A phenylalanine on a helix of integration host factor subunit beta lies in the middle of the site, with a hydrophobic surface of helices and strands around it. The binder is a 91-residue helical miniprotein. The structures here are all predictions, and every effect on binding is a model's judgment of the interface, with nothing measured.

Target sequence: MTKADLVEQVSEAIGPGVTKKDCALVVDGFLNAVKKALANGENIEIRGFGTFKVRARKSRMARNPRTGDSVEVPPRHVPVFKPSKHLRTRVEKSARARGEGS

Starting binder: FLDMLLDMAPDEDPDAETVRRTAKTARRLLRKLRAKRSKSPPTMLAMFILSAVLAGAERFIRENPDVSPEFREEARRLRRELDEFREELAQ

Computed backbone of the complex, before any changes:
């Protein structure tokens, strides 16, 4: 997926009467908003959808799936997206409808 | 995946004029999206992106409290219109 793909999808969603330049400006705004917040170690809430945040991951052991060997994963900061309660509820409801609920 | 999104972002931080113009453009696009009265998945993608533009503008104002009154008004109107449409989509 490229930025141009995202711009095209936004343009298709809005419909005729908008320019791709305007859609690109808005896509850039979205990307800048997320990038800026995460670079500062801050959260950014997307109302109705969830929150982008940075989470510190502690050193832990994981398995190499090819060999089964334990490998130490060093501590690092990773960007994550935490879905809102509404989004989580919708996902859980959809999964139960497919028979995947546990 | 988030790493890929962050790599797509422009290298330069936007200035106040760019943030304000983006919020104004977002409001214009939102009005057109709202006029379609669709709940399709593409509408939800567009809403996600427009909502992020609002969040970015509000963050910019928090970090730069001396932005123009026009900037503050633009962000306030975008927030109100996004909240209104989000409520409509929840019907």

The first mutant combines Asp3→Glu and Pro42→Gln, and in this model it appears to bind no better or worse than the start. Glu3 rests against the target's Pro79, which aspartate only grazed, and Gln42 takes over proline's contact with target Ala13. The starting binder remains the working design.

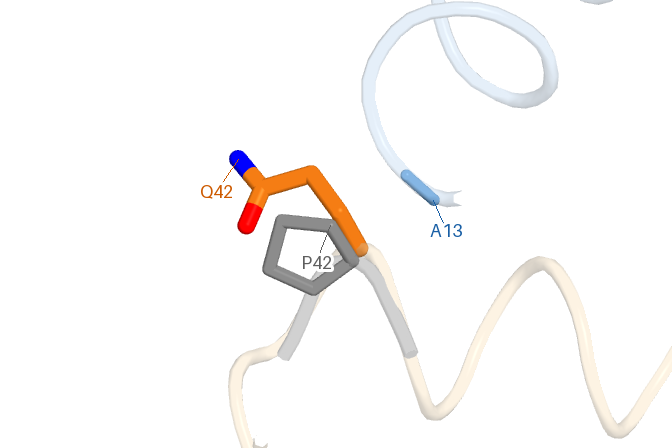
Pro42→Gln beside target Ala13, with the old side chain gray, the new one orange and the target's residues blue. Throughout, dashed lines are the polar contacts of just the one model drawn; the text goes by what most predictions agree on, which may be fewer bonds.

With Leu5→Thr and Ala52→Leu, affinity is estimated to be lower than the working design's. Thr5 trades the target's Leu31 for Val34, while Leu52 reaches beyond Phe30 to Val34 and Ile44. Meanwhile, binder Met44 and Met47 lose target Phe49, so the added bulk may be shifting the third helix. Neither edit is kept.

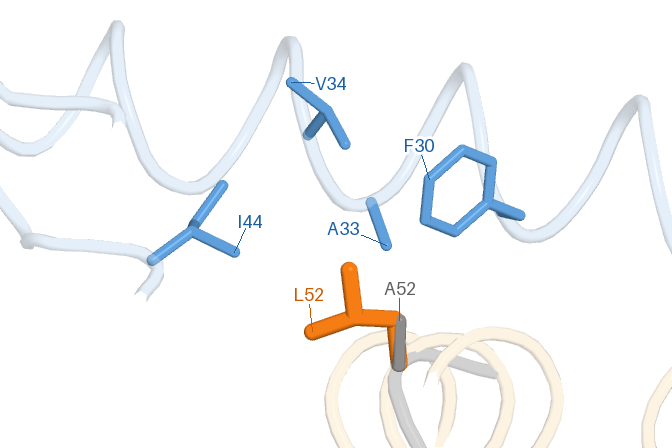
Ala52→Leu near target Phe30, Ala33, Val34 and Ile44, with the old binder laid onto the new pose.

Together, Asp3→Glu, Met47→Tyr and Phe48→Met are expected to leave affinity intact. Tyr47 swaps the target's Phe49 for Ile46 and hydrogen-bonds to the backbone of Arg47. Met48 holds on to target Phe30, Phe49 and Phe52 but gives up Ile46 and Phe81. Gains and losses plausibly cancel, and the working design stands.

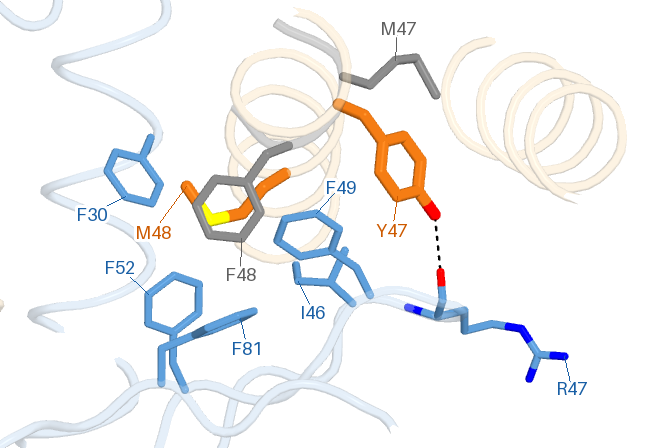
Phe48→Met and Met47→Tyr with target Phe30, Ile46, Arg47, Phe49, Phe52 and Phe81.

Pro14→Ile with Ile49→Leu appears to leave the modelled binder far worse at binding. Position 14 touches target Asn32 either way. Leu49 keeps target Phe30 but exchanges Leu6 and Val26 for Val10. Moving the side chain's branch may spoil the fit, or losing proline may loosen the loop. Both edits are dropped.

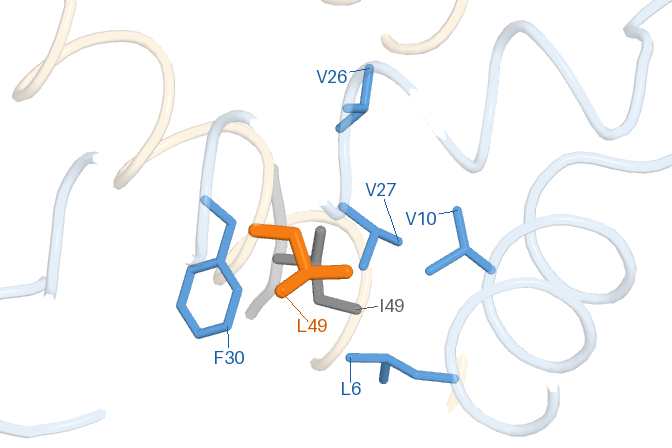
Ile49→Leu among target Leu6, Val10, Val26, Val27 and Phe30.

The Leu5→Trp, Ala46→Tyr mutant has a much lower estimated affinity than the working design and is discarded. Leu5 lay against the target's Leu31, and Ala46 just brushed Ala13 and Ile14. The large rings may not fit, though the mutant cannot be placed reliably enough to tell.

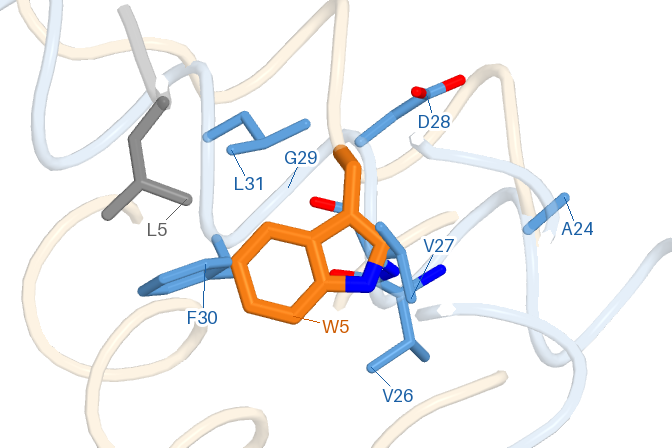
Leu5→Trp laid onto the earlier pose, near target Phe30 and Leu31.

Arg28→Glu and Arg62→Tyr are expected to make little difference to affinity. Glu28 replaces a salt bridge to target Asp22 with a like-charge pairing, and Tyr62 loses a faint contact with target Glu42. That suggests the bridge contributes little. The working design is unchanged.

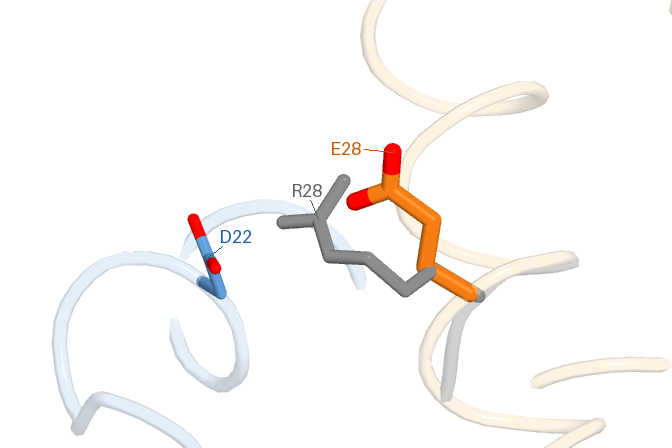
Arg28→Glu beside target Asp22.

In the model, Glu12→Gln, Thr25→Met and Met44→Tyr weaken binding greatly and are not kept. Glu12 hardly met the target's Asn32, whereas Thr25 sat against Asp22, Leu25 and Val26, and Met44 against Phe49. Crowding at those two packed positions is plausible, but there is no dependable pose to check.

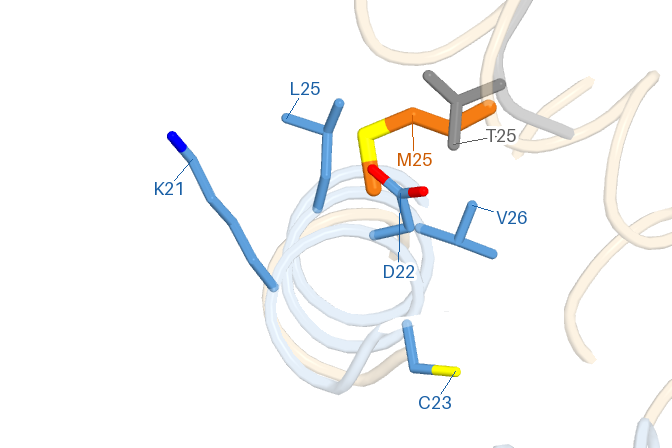
Thr25→Met laid onto the earlier pose, near target Asp22, Leu25 and Val26.

For Leu2→Ala with Ala52→Gly, estimated affinity is far higher than the working design's. Ala2 still touches the target's Phe52, Pro79 and Val80, while Gly52 only skims Phe30. Binder Phe1, Asp3 and Met4 now settle against target Phe52, Pro79 and Met1, respectively. Trimming side chains may let the helices seat more closely, though the edits cannot be credited separately. This becomes the working design.

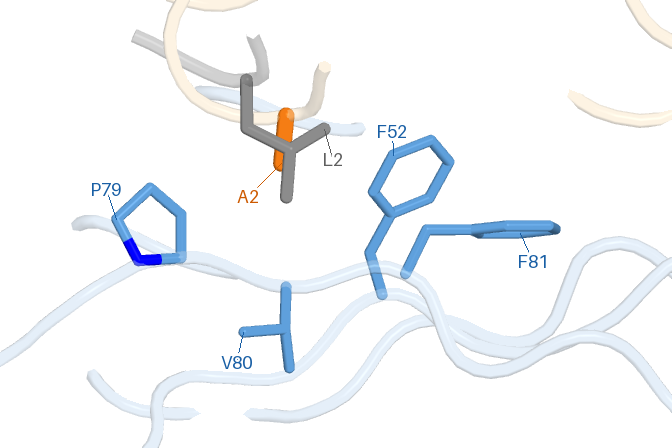
Leu2→Ala with target Phe52, Pro79, Val80 and Phe81.

Asp3→Glu, Pro42→Gln and Ala46→Val are expected to leave affinity about where it is. Positions 3 and 42 keep their partners. Val46 meets the target's Val10 and Ile14, but binder Ile49 loses Val10 and Leu6, and binder Leu33 loses Ile14. Packing seems merely redistributed, and nothing is carried forward.

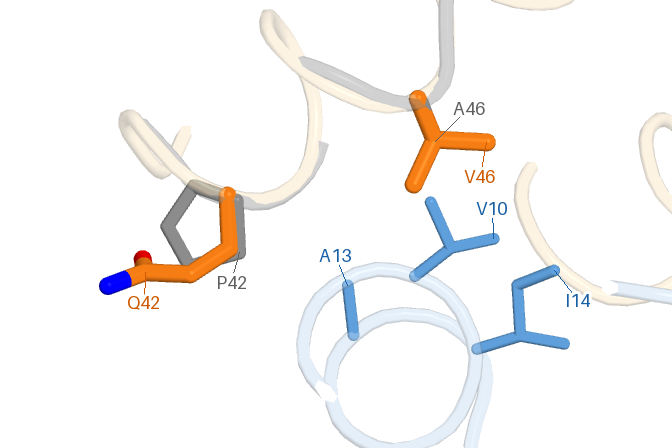
Ala46→Val and Pro42→Gln with target Val10, Ala13 and Ile14.

Ala2→Leu, Gly56→Ala and Arg86→Met appear to worsen modelled binding. Met86 removes a like-charge pairing with the target's Arg47 and touches Gly48 and Phe49, while Ala56 makes only glancing contact. Leu2 gains no partners, and binder Phe1 and Asp3 lose their recently acquired ones. This fits a preference for a small residue at 2 without isolating it. The edits are dropped.

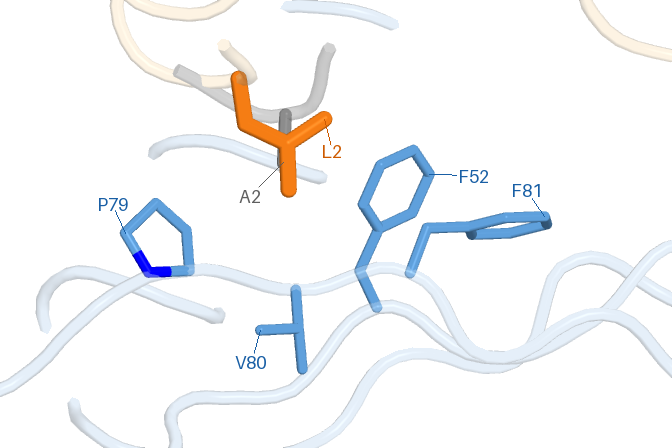
Ala2→Leu with target Phe52, Pro79, Val80 and Phe81.

The mutant with Ile49→Val, Ser51→Asp and Asp83→Thr is estimated to bind far more weakly than the working design, which stays. The shorter Val49 no longer reaches target Leu6. Asp51 brings a charge near the target's hydrophobic Ile46 without forming a salt bridge to Arg47, and Thr83 gives up an existing bridge to that arginine. Any of these could contribute.

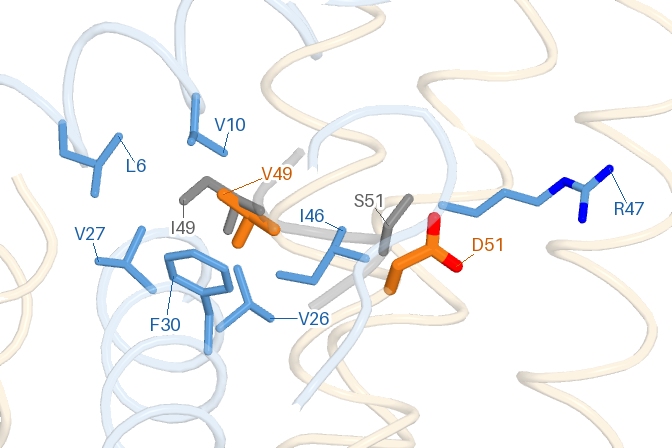
Ile49→Val and Ser51→Asp with target Leu6, Val10, Val26, Val27, Phe30, Ile46 and Arg47.

Met8→Trp, Thr25→Lys and Gly52→Arg are expected to lower affinity sharply and are set aside. Met8 nestled among the target's Met1, Thr2, Lys3 and Leu31, Thr25 lay against Leu25 and Val26, and Gly52 faced Phe30. No convincing complex emerges, perhaps because these edits force bulk or charge into close, largely nonpolar packing.

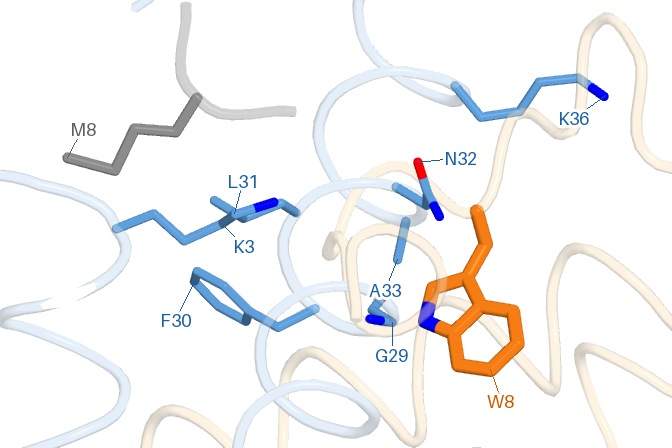
Met8→Trp laid onto the earlier pose, near target Lys3, Phe30 and Leu31.

With Pro41→Leu, Met47→Tyr and Phe48→Met, the modelled binder appears better at binding. Pro41 had no stable partner, but Leu41 reaches the target's Arg90, Val91 and Ser94, and binder Lys39 gains a backbone hydrogen bond to Arg90. Tyr47 keeps target Phe49 while adding Ile46 and a hydrogen bond to the Arg47 backbone. Met48 gives up only target Phe81.

The edits at 47 and 48 made no predicted difference earlier, so Leu41 is the likeliest contributor, although the background has changed too. All three enter the working design.

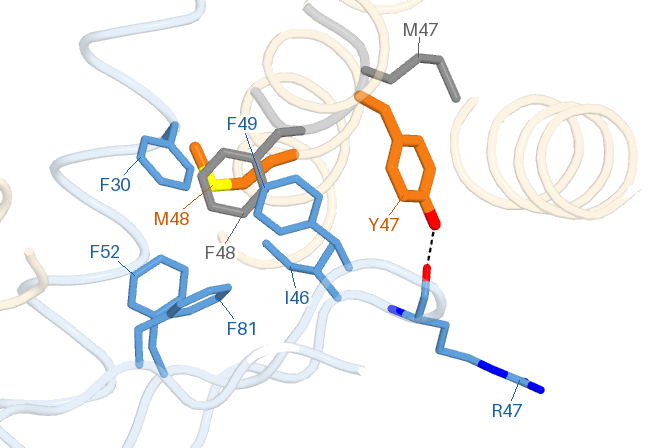
Phe48→Met and Met47→Tyr with target Phe30, Ile46, Arg47, Phe49, Phe52 and Phe81.

Estimated affinity with Asp3→Glu, Leu6→Val and Lys36→Arg is close to the working design's. Glu3 stays on the target's Pro79, as does Val6, which loses Val34, Lys35 and Leu38. Arg36 extends lysine's hydrogen bonding from the backbone of target Ala13 to those of Glu12 and Ile14, possibly compensating. The edits are not adopted.

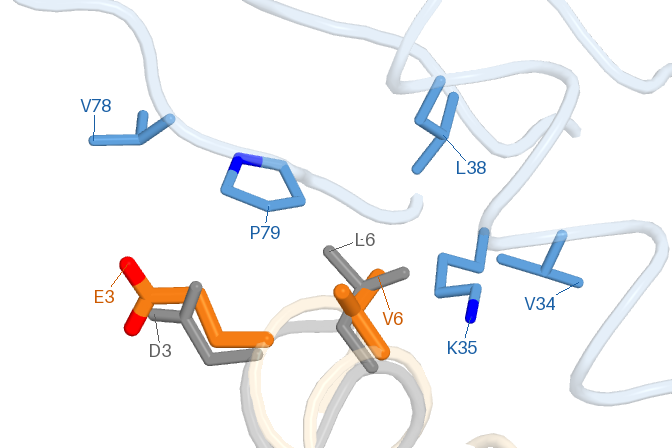
Leu6→Val and Asp3→Glu with target Val34, Lys35, Leu38, Val78 and Pro79.

Lys36→Ile, Leu45→Phe and Val53→Phe are expected to cost a great deal of affinity, so the working design stands. Isoleucine cannot make lysine's side-chain hydrogen bond to target Ala13. The rings may also be too large where Leu45 met the target's Leu6 and Gln9 and Val53 met Val26 and Gly29. The pose is too uncertain to say.

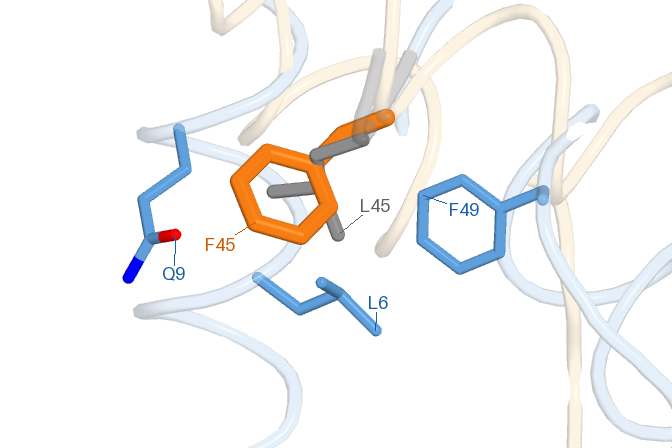
Leu45→Phe laid onto the earlier pose, near target Leu6, Gln9 and Phe49.

Pro10→Thr with Asp11→Leu appears to leave binding much worse in the model, and both are dropped. The original loop residues each made a backbone hydrogen bond with target Lys35, and Pro10 also touched target Asp28. The mutant has no reliable placement, but proline and aspartate often shape turns, so the loop may lose its geometry.

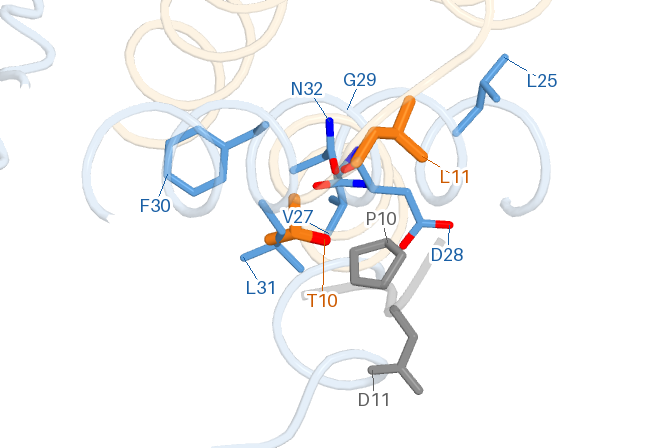
Pro10→Thr and Asp11→Leu laid onto the earlier pose, near target Asp28, Leu31 and Asn32.

The Leu33→Phe, Gly52→Ser, Arg59→Tyr mutant is estimated to fall far below the working design in affinity and is not kept. Tyrosine cannot reproduce Arg59's salt bridge to target Glu42. Phe33 adds bulk where leucine met target Ile14, and Ser52 adds a hydroxyl where glycine faced target Phe30. Without a trustworthy pose, the cause stays open.

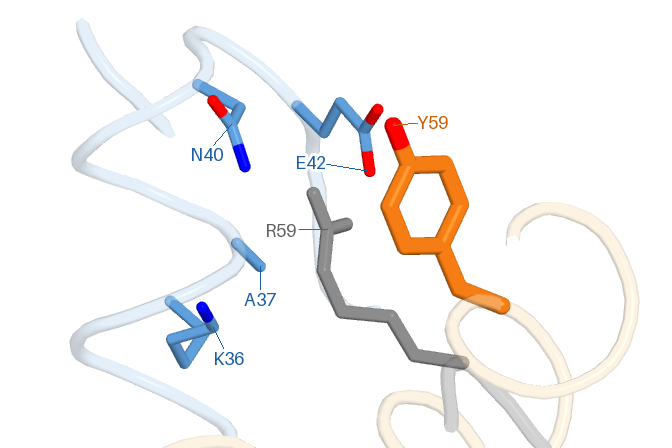
Arg59→Tyr laid onto the earlier pose, near target Lys36, Ala37, Asn40 and Glu42.

Ile49→Phe and Gly56→Met are expected to reduce affinity severely. Phe49 keeps the target's Val27 and Phe30 but loses Leu6, Val10 and Val26, while Met56, like glycine, scarcely touches Ala33. The ring probably suits this pocket poorly, though its effect is not isolated. Neither edit is kept.

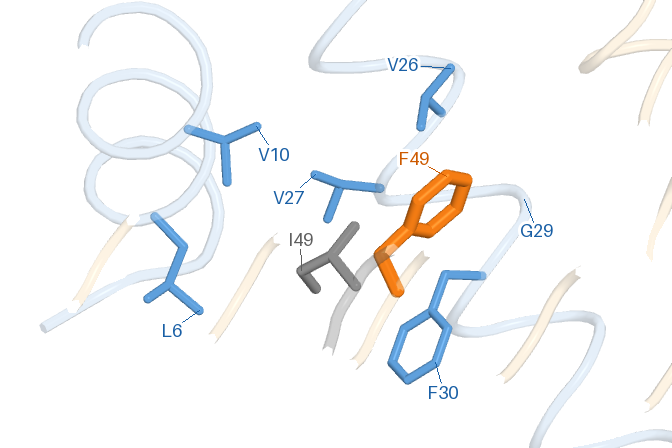
Ile49→Phe among target Leu6, Val10, Val26, Val27, Gly29 and Phe30.

The best design overall carries Leu2→Ala, Pro41→Leu, Met47→Tyr, Phe48→Met and Ala52→Gly. Its interface is confidently modelled, and it is predicted to bind far better than the start.

Final binder: FADMLLDMAPDEDPDAETVRRTAKTARRLLRKLRAKRSKSLPTMLAYMILSGVLAGAERFIRENPDVSPEFREEARRLRRELDEFREELAQ

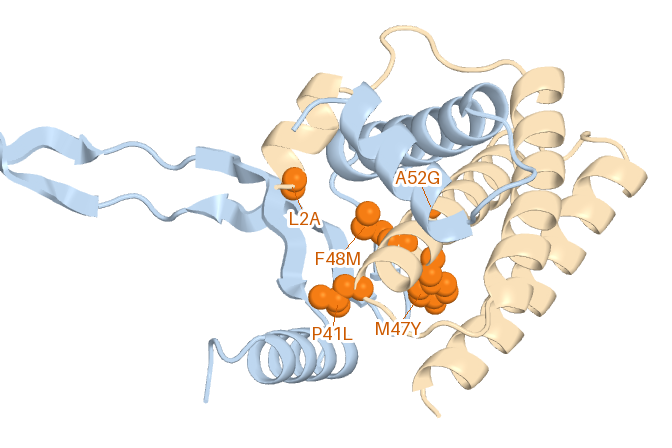
The final complex, with the target pale blue, the binder pale orange and the side chains that differ from the start as orange spheres.

For this target, the predictions favor a close-fitting hydrophobic core around its Phe30, built from binder Leu5, Ile49 and Met or Phe at 48. Every mutant replacing Ile49 is predicted to bind far worse, though each carries other edits. Small residues are favored at binder positions 2 and 52. Leu41 extends the interface to the target's helix around Val91, and Tyr47 supplies both packing and a hydrogen bond along the target's Ile46 and Arg47.

Around that core, the predictions favor keeping the binder's Pro10–Asp11 loop, a long hydrogen-bond donor at 36, and Arg59 opposite target Glu42. Binder positions 3, 28, 42 and 62 look tolerant. They argue against larger side chains at binder positions 5, 8, 25, 45 and 53, and against anything beyond alanine at 52, although those warnings all come from combined edits.